# Mutating a minibinder against THEM4

The target was a bacterial acyl-coenzyme A thioesterase, THEM4.

Target sequence: MNEMLMDLERQEEVNLHRNCFACGSNNGIGLGLKFYKKEGGTVFGNFYADPKYEGYSGVIHGGIIATLLDSVMTHCLLMENIPAFTGRLLIKYSAPIRTGRIVRLEARIVGESRRVFTLEGKAFVEGKKVASAKARYMRPGPHHIPLDSQSVIPV

Starting binder: MILVRRERFTSRGRLFVLNIFRPADSSSPEYEVIAKIYGPDEEIDDEEFERVEAVADAAIAELQ

A model of the two together, with the target as the first chain:
């Protein structure tokens, strides 16, 4: 009950994300990710490793894993109403993720300088870290296309 | 996003694979870099990440 009440802030995401493949509430064929903010600024969420997302039989496609990590990290900024896009993303794959499992995602901001944010993300299955990421995200600069109804976070 | 370059390099005995992308319809070159490695559950340190950025920036400079 209390964790669900703390999750209400997820509903205040920037409107530009409503049809996002990873997390958009309007995207009928997307991943349907929902993220929540903890006290202290950590963002977390869960993903069911449905077999429809497999790469090799029984194992989730690495591109899906990259999307999961990018999405949870991006939401650290979106929940602060900071539009940003991925500039540099380093992903470390430590173990395969089997289909049928629940993947817990966690992320936090670990640095900020002008328009550049440094983020860390982690993915866990049954308490074991199976993938992690470090990334630089950037605010749109003055040369970027205006951000009316479109997301600035291409994933 | 369009893959325009792939770079490979080794650091501390690990092979890094970098994919460099640009938006398909942008006249401004806003490159995204997604690098990956495989290995034991150890933290990604700042030196590894900085190496990725340096390799990516050098490759992007050649594309321009």
């Amino acid at each position: 009950m209390n964790e669900m009440l703390m999750d209400l802030e997820r509903q205040e995401e920037v409107n530009l994300h409503r049809n996002c493949f990873a997390c958009g509430s309007n995207n009928g064929i997307g991943l349907g990710l929902k993220f929540y903010k903890k006290e202290g600024g950590t963002v977390f969420g869960n993903f069911y490793a449905d077999p429809k997302y497999e790469g090799y039989s029984g194992v989730i496609h690495g591109g899906i894993i990259a999307t999961l990590l990018d999405s949870v990290m991006t939401h650290c900024l979106l929940m602060e109403n900071i539009p940003a896009f991925t500039g540099r993303l380093l992903i470390k794959y430590s173990a395969p993720i089997r289909t049928g499992r629940i993947v817990r995602l966690e992320a936090r901001i670990v640095g900020e300088s002008r328009r550049v944010f440094t983020l860390e993300g982690k993915a866990f299955v049954e308490g074991k870290k199976v993938a992690s990421a470090k990334a630089r995200y950037m605010r749109p600069g003055p040369h970027h296309i205006p951000l009316d109804s479109q997301s600035v976070i291409p994933v | 996003m369009i893959l325009v370059r792939r770079e490979r390099f080794t650091s501390r005995g690990r092979l890094f694979v970098l994919n460099i992308f640009r938006p398909a319809d942008s006249s401004s070159p806003e490159y995204e870099v997604i690098a990956k490695i495989y290995g034991p559950d150890e933290e990604i340190d700042d030196e590894e990440f900085e190496r990725v950025e340096a390799v990516a920036d050098a490759a992007i400079a050649e594309l321009q």

All structures and outcomes here were computed rather than measured, so experiments might disagree.

## The binder's third strand and the loop before it

Round 1 tried S28Y+E30Y+E32K. In the loop, S28 grazed target H143 and E30 hydrogen-bonded to target H143 and H144, while strand residue E32 rested on target T86. The predicted effect was stronger binding, and this design became the parent, the base for further mutations. Both tyrosines packed against target F85, with Y30 also reaching M138 and P140. Y28 hydrogen-bonded to the target backbone at T86 and Y30 at R139, while K32 stayed on T86. Covering that hydrophobic patch plausibly helped, although backbone pairing with target Y93 was lost.

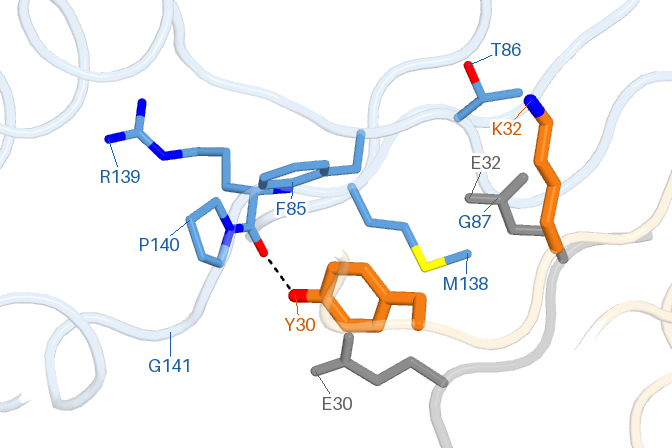
E30Y and E32K near target F85, T86 and M138, with old side chains gray, new ones orange and target residues blue. Only one of the repeated predictions is pictured each time, with dashes for its possible hydrogen bonds; some don't hold up in repeat predictions, and the text doesn't count them.

Round 2 made A35S mid-strand, where alanine paired with the backbone of target L89 and I91 and touched L90. Carrying it, the binder was predicted to be far weaker than the parent. Serine kept those contacts, but binder Y28 and P29 left target F85. A hydroxyl may suit this greasy spot poorly, though the local contacts don't explain the drop.

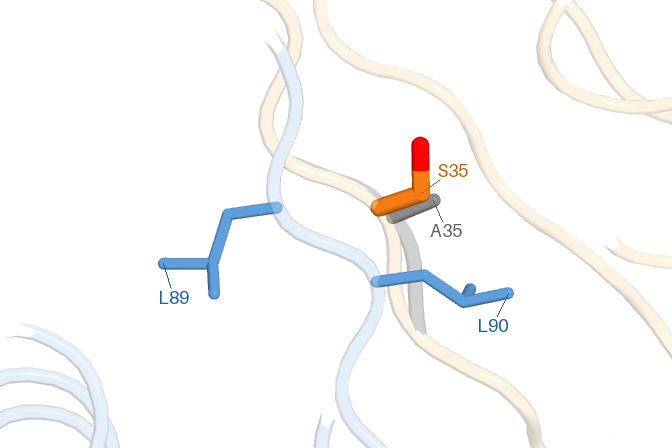
A35S beside target L89 and L90.

Round 3 combined R14V+Y28F+V52I. Second-strand R14 skimmed target K92, Y28 held target F85 and T86, and helix residue V52 touched target L90. The prediction against THEM4 was very unfavorable. No reliable binding pose emerged, so the damage couldn't be traced to one mutation.

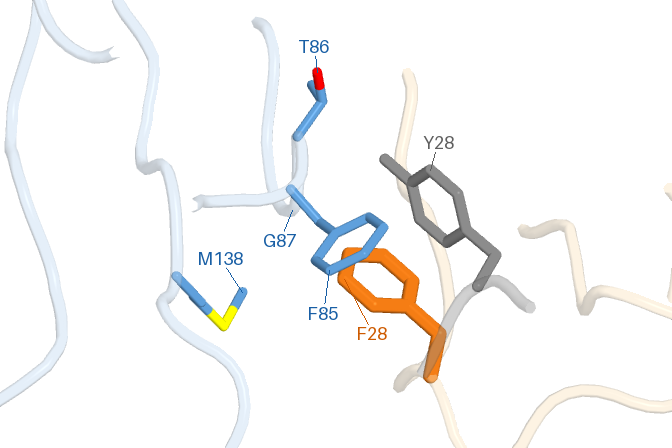
Y28F laid onto the parent's pose, near target F85, T86 and M138.

Round 4 tried Y28F+I37P+I60L. Besides Y28, this replaced strand residue I37, which paired with target I91 and touched L90 and K92, and helical I60, which brushed target R88. The computed interface was far worse than the parent's, with no convincing placement. Proline lacks the backbone NH used in strand pairing, making it a reasonable suspect.

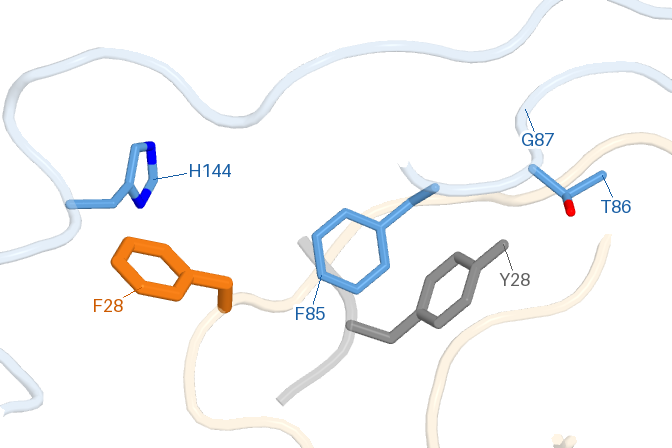
Y28F overlaid on the parent's pose, near target F85, T86 and H144.

Round 5 made I34V, trimming a strand side chain that only lightly touched target L89 and I91. The model left binding about the same, and the parent stayed. Valine still grazed L89, so the missing methyl probably contributed little.

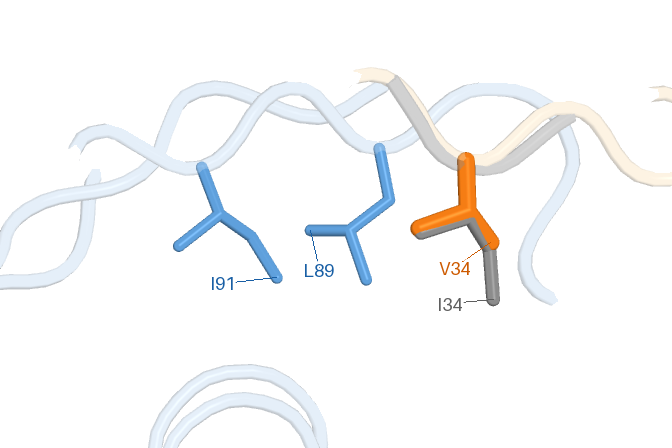
I34V beside target L89 and I91.

Round 6 combined Y28S+P29S+A35D, replacing two loop residues on target F85 and the alanine against target L90. Their predicted effect was to weaken binding greatly, leaving no dependable pose. Stripping the loop's rings or burying a charge in the strand could each have been responsible.

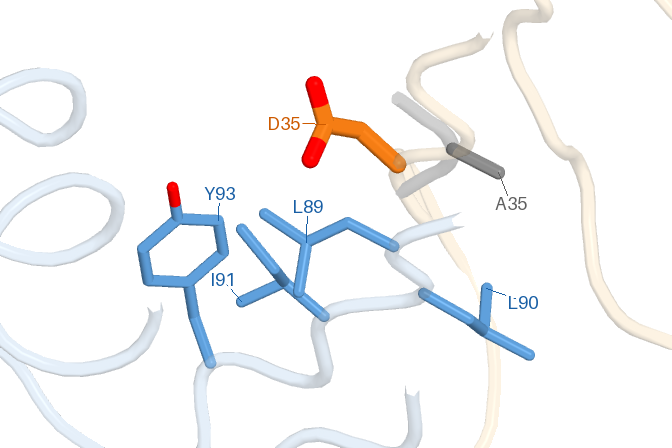
A35D laid onto the parent's pose, near target L89, L90 and I91.

Round 7 tested Y28F alone, removing the hydroxyl from the residue that met target F85 and the T86 backbone. With it, the binder was predicted to be weaker than the parent. F28 made no lasting target contact, P29 left target F85, and Y30 lost its bond to target R139. The hydroxyl probably helped position the whole loop.

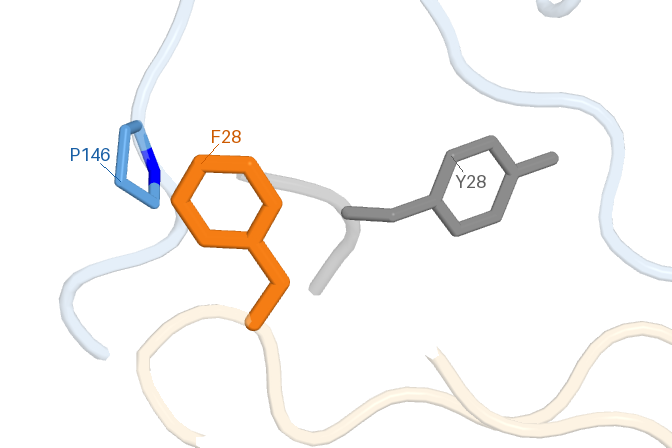
Y28F near target P146, with the parent laid onto the new pose.

## Charged contacts and the paired strand

Round 8 tried Y28R+E43D+E53R. Y28 lay on target F85, while loop residue E43 and helical E53 formed salt bridges with target K129 and R136, respectively. The computed verdict was strongly unfavorable, and the binder couldn't be placed with confidence. Losing the tyrosine and facing R136 with another positive charge were both plausible causes.

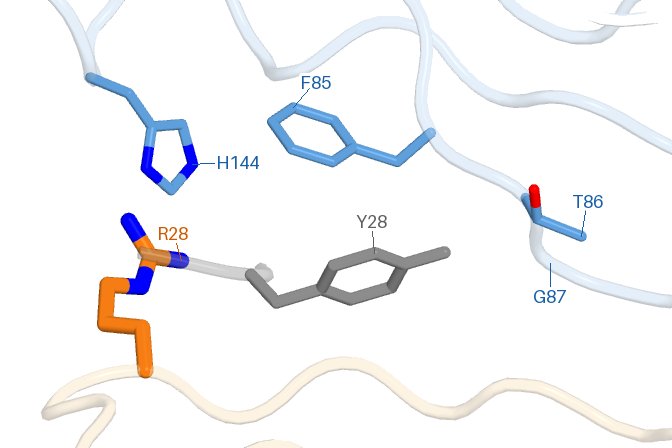
Y28R overlaid on the parent's pose, near target F85 and T86.

Round 9 made D46N in the helix, where aspartate formed a salt bridge with target K134. The modelled interface roughly equalled the parent's, and the mutation wasn't kept. Asparagine hydrogen-bonded to K134, suggesting that a neutral polar partner was enough.

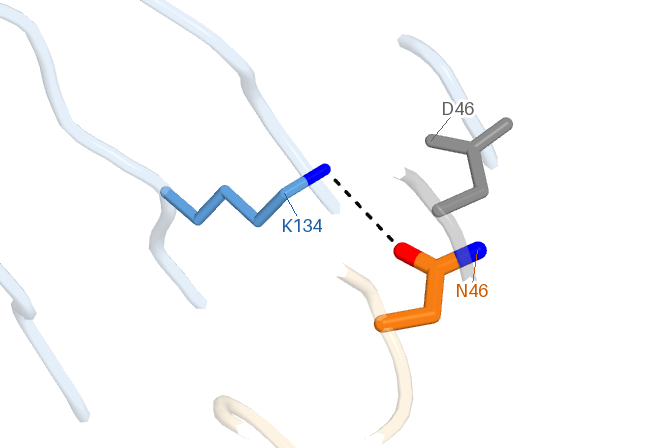
D46N beside target K134.

Round 10 put V33E+A35N+K36R into the strand. V33 paired with target G87 and L89 and touched R88, A35 paired with target L89 and I91, and K36 leaned on target Y93. The model indicated a much weaker interface, with no trustworthy pose. Larger polar side chains at 33 and 35 may have obstructed the backbone pairing.

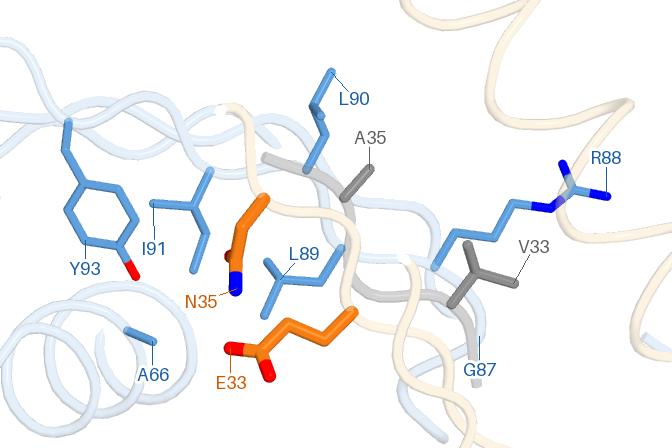
V33E and A35N near target G87, R88, L89, L90 and I91.

Round 11 combined F16R+Y30W+D57E. Second-strand F16 touched target L90, Y30 covered the target's F85 patch, and helical D57 bridged to target R88. Together they left predicted binding about as it was, and the parent stayed. R16 lacked a stable contact, W30 kept the packing without the bond to target R139, and E57 kept the bridge. Pairing with target Y93 returned while the bridge from E43 to target K129 went, so gains and losses may have cancelled.

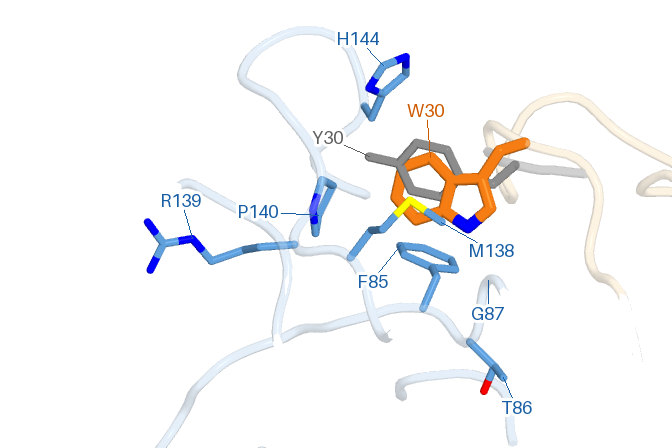
Y30W near target F85, M138 and P140.

Round 12 made I37E, where isoleucine paired with target I91 and lay against L90 and K92. Carrying it, the binder was predicted to be stronger and became the parent. E37 kept I91 and K92, and both it and binder G39 paired with the backbone of target Y93, on which Y38 now packed. Glutamate may suit the nearby positive K92, but no salt bridge appeared between them, and the longer strand pairing seemed the likelier explanation.

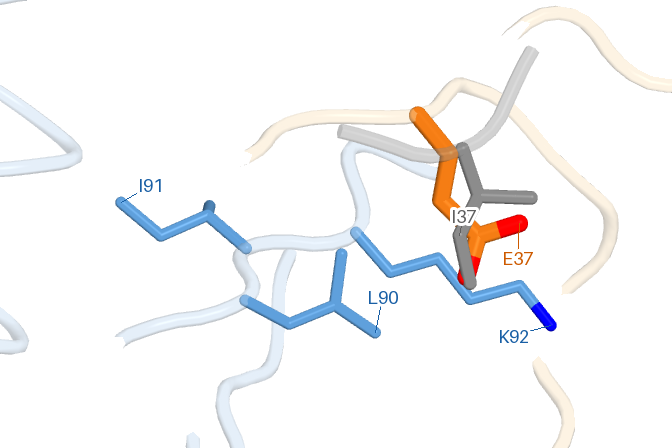
I37E beside target L90, I91 and K92.

Round 13 tried F16I+K36S+Q64N. F16 touched target L90, K36 rested on target Y93, and terminal Q64 had no regular partner. The model indicated a stronger interface, and all three were carried forward. S36 still met Y93, neither I16 nor N64 held a target contact, and helical E48 settled onto target L90. Repacking around that leucine may have helped, but no mutation was tested alone.

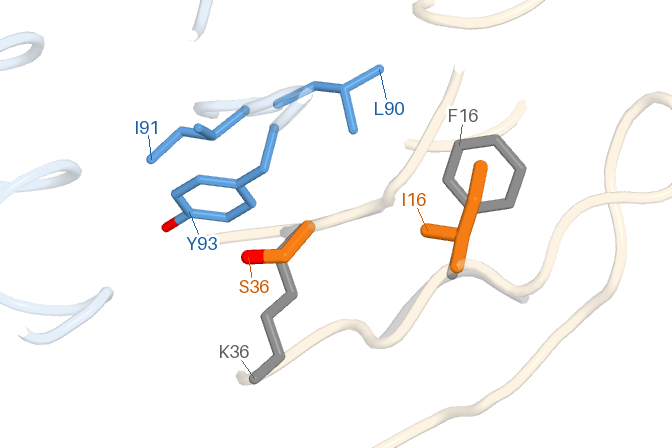
K36S and F16I near target L90, I91 and Y93.

## The strand's entrance and flanking loops

Round 14 combined L18V+K32I+V33E. Second-strand L18 had no persistent target contact, K32 now bridged to target D70 while touching T86, and V33 paired with target G87 and L89. Against THEM4, the prediction was highly unfavorable. The binder shifted: I32 only grazed target L89, V18 and E33 held nothing, and A35 lost target L89 and L90. Removing the lysine and adding an acid beside it probably unseated the strand.

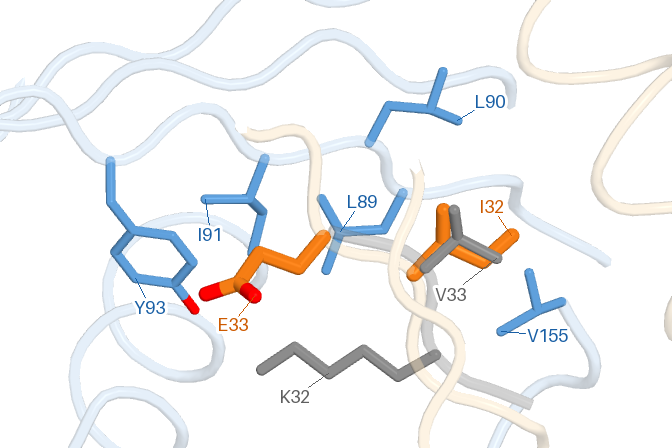
K32I and V33E near target L89, L90 and I91, with the parent laid onto the new pose.

Round 15 tried R14W+K32N+D41Q. R14 sat near the like charge of target K92, K32 bridged to target D70, and loop residue D41 bridged to target K129. The computed interface fell far below the parent's. W14 found no steady partner, while N32 and Q41 traded their salt bridges for hydrogen bonds to the target backbone at T86 and K129. Binder E48 and V52 also left target L90. These losses apparently outweighed new bridges from E37 and E48 to target K92.

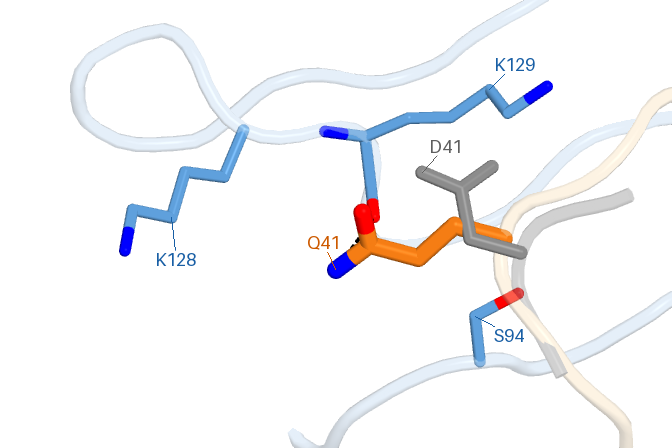
D41Q near target S94, K128 and K129.

Round 16 made Y31F+K32R+I34F. Loop residue Y31 brushed target G87 and R88, K32 held target D70 and T86, and I34 skimmed target L89 and I91. The model indicated a weaker interface. R32 kept the lysine's contacts and added a bond to the T86 backbone, F31's backbone bonded to target R88, and F34 hardly reached target L89. Binder E48 left target L90, but otherwise the contacts offered little explanation.

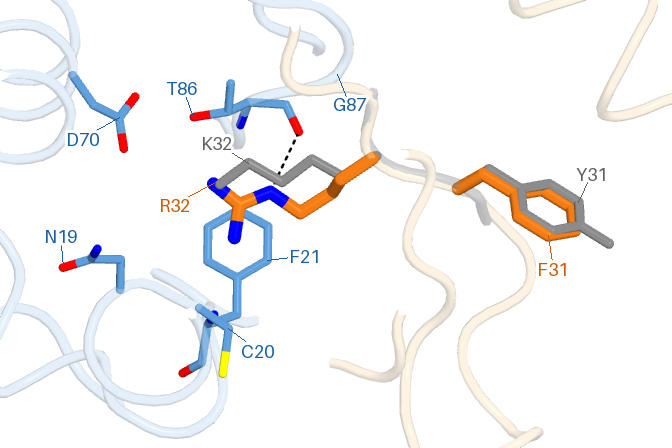
K32R and Y31F near target D70, T86 and G87, with the parent laid onto the new pose.

## The whole interface

The best design came from round 13. It carried F16I+S28Y+E30Y+E32K+K36S+I37E+Q64N and was predicted to bind far better than the start.

Final binder: MILVRRERFTSRGRLIVLNIFRPADSSYPYYKVIASEYGPDEEIDDEEFERVEAVADAAIAELN

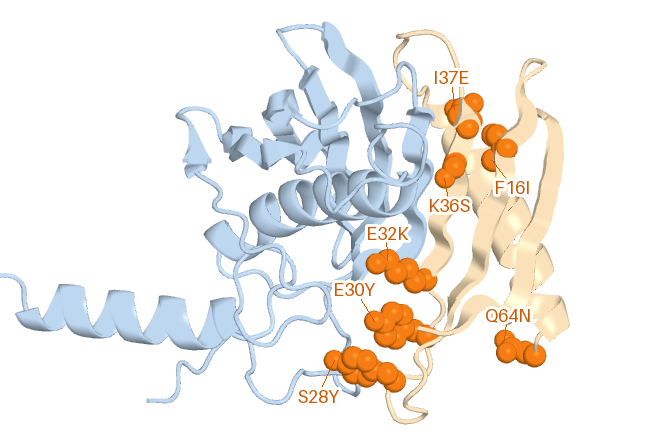
The final complex, with the target pale blue, the binder pale orange and side chains that differ from the start as orange spheres.

The predictions favor a binder strand whose backbone, at positions 33, 35, 37 and 39, pairs with target G87, L89, I91 and Y93. Keep alanine at 35, where even serine was very costly, and prefer glutamate to isoleucine at 37. Valine is the safer choice at 33, while 34 accepts valine or isoleucine. Avoid glutamate at 33 and proline at 37, though both were tested only in combinations.

Before the strand, the favored side chains are aromatics against target F85: tyrosine specifically at 28, and tyrosine or possibly tryptophan at 30. Beyond it, binder I44, F49 and V52 supplied hydrophobic packing around target L90, although none was mutated alone.

The predictions also favor matching the target's charges, with binder K32 facing D70, and acids at 41, 53 and 57 facing target K129, R136 and R88. Combinations that removed or reversed the charge at 32, 41 or 53 fared much worse, whereas position 46 did about as well with neutral asparagine.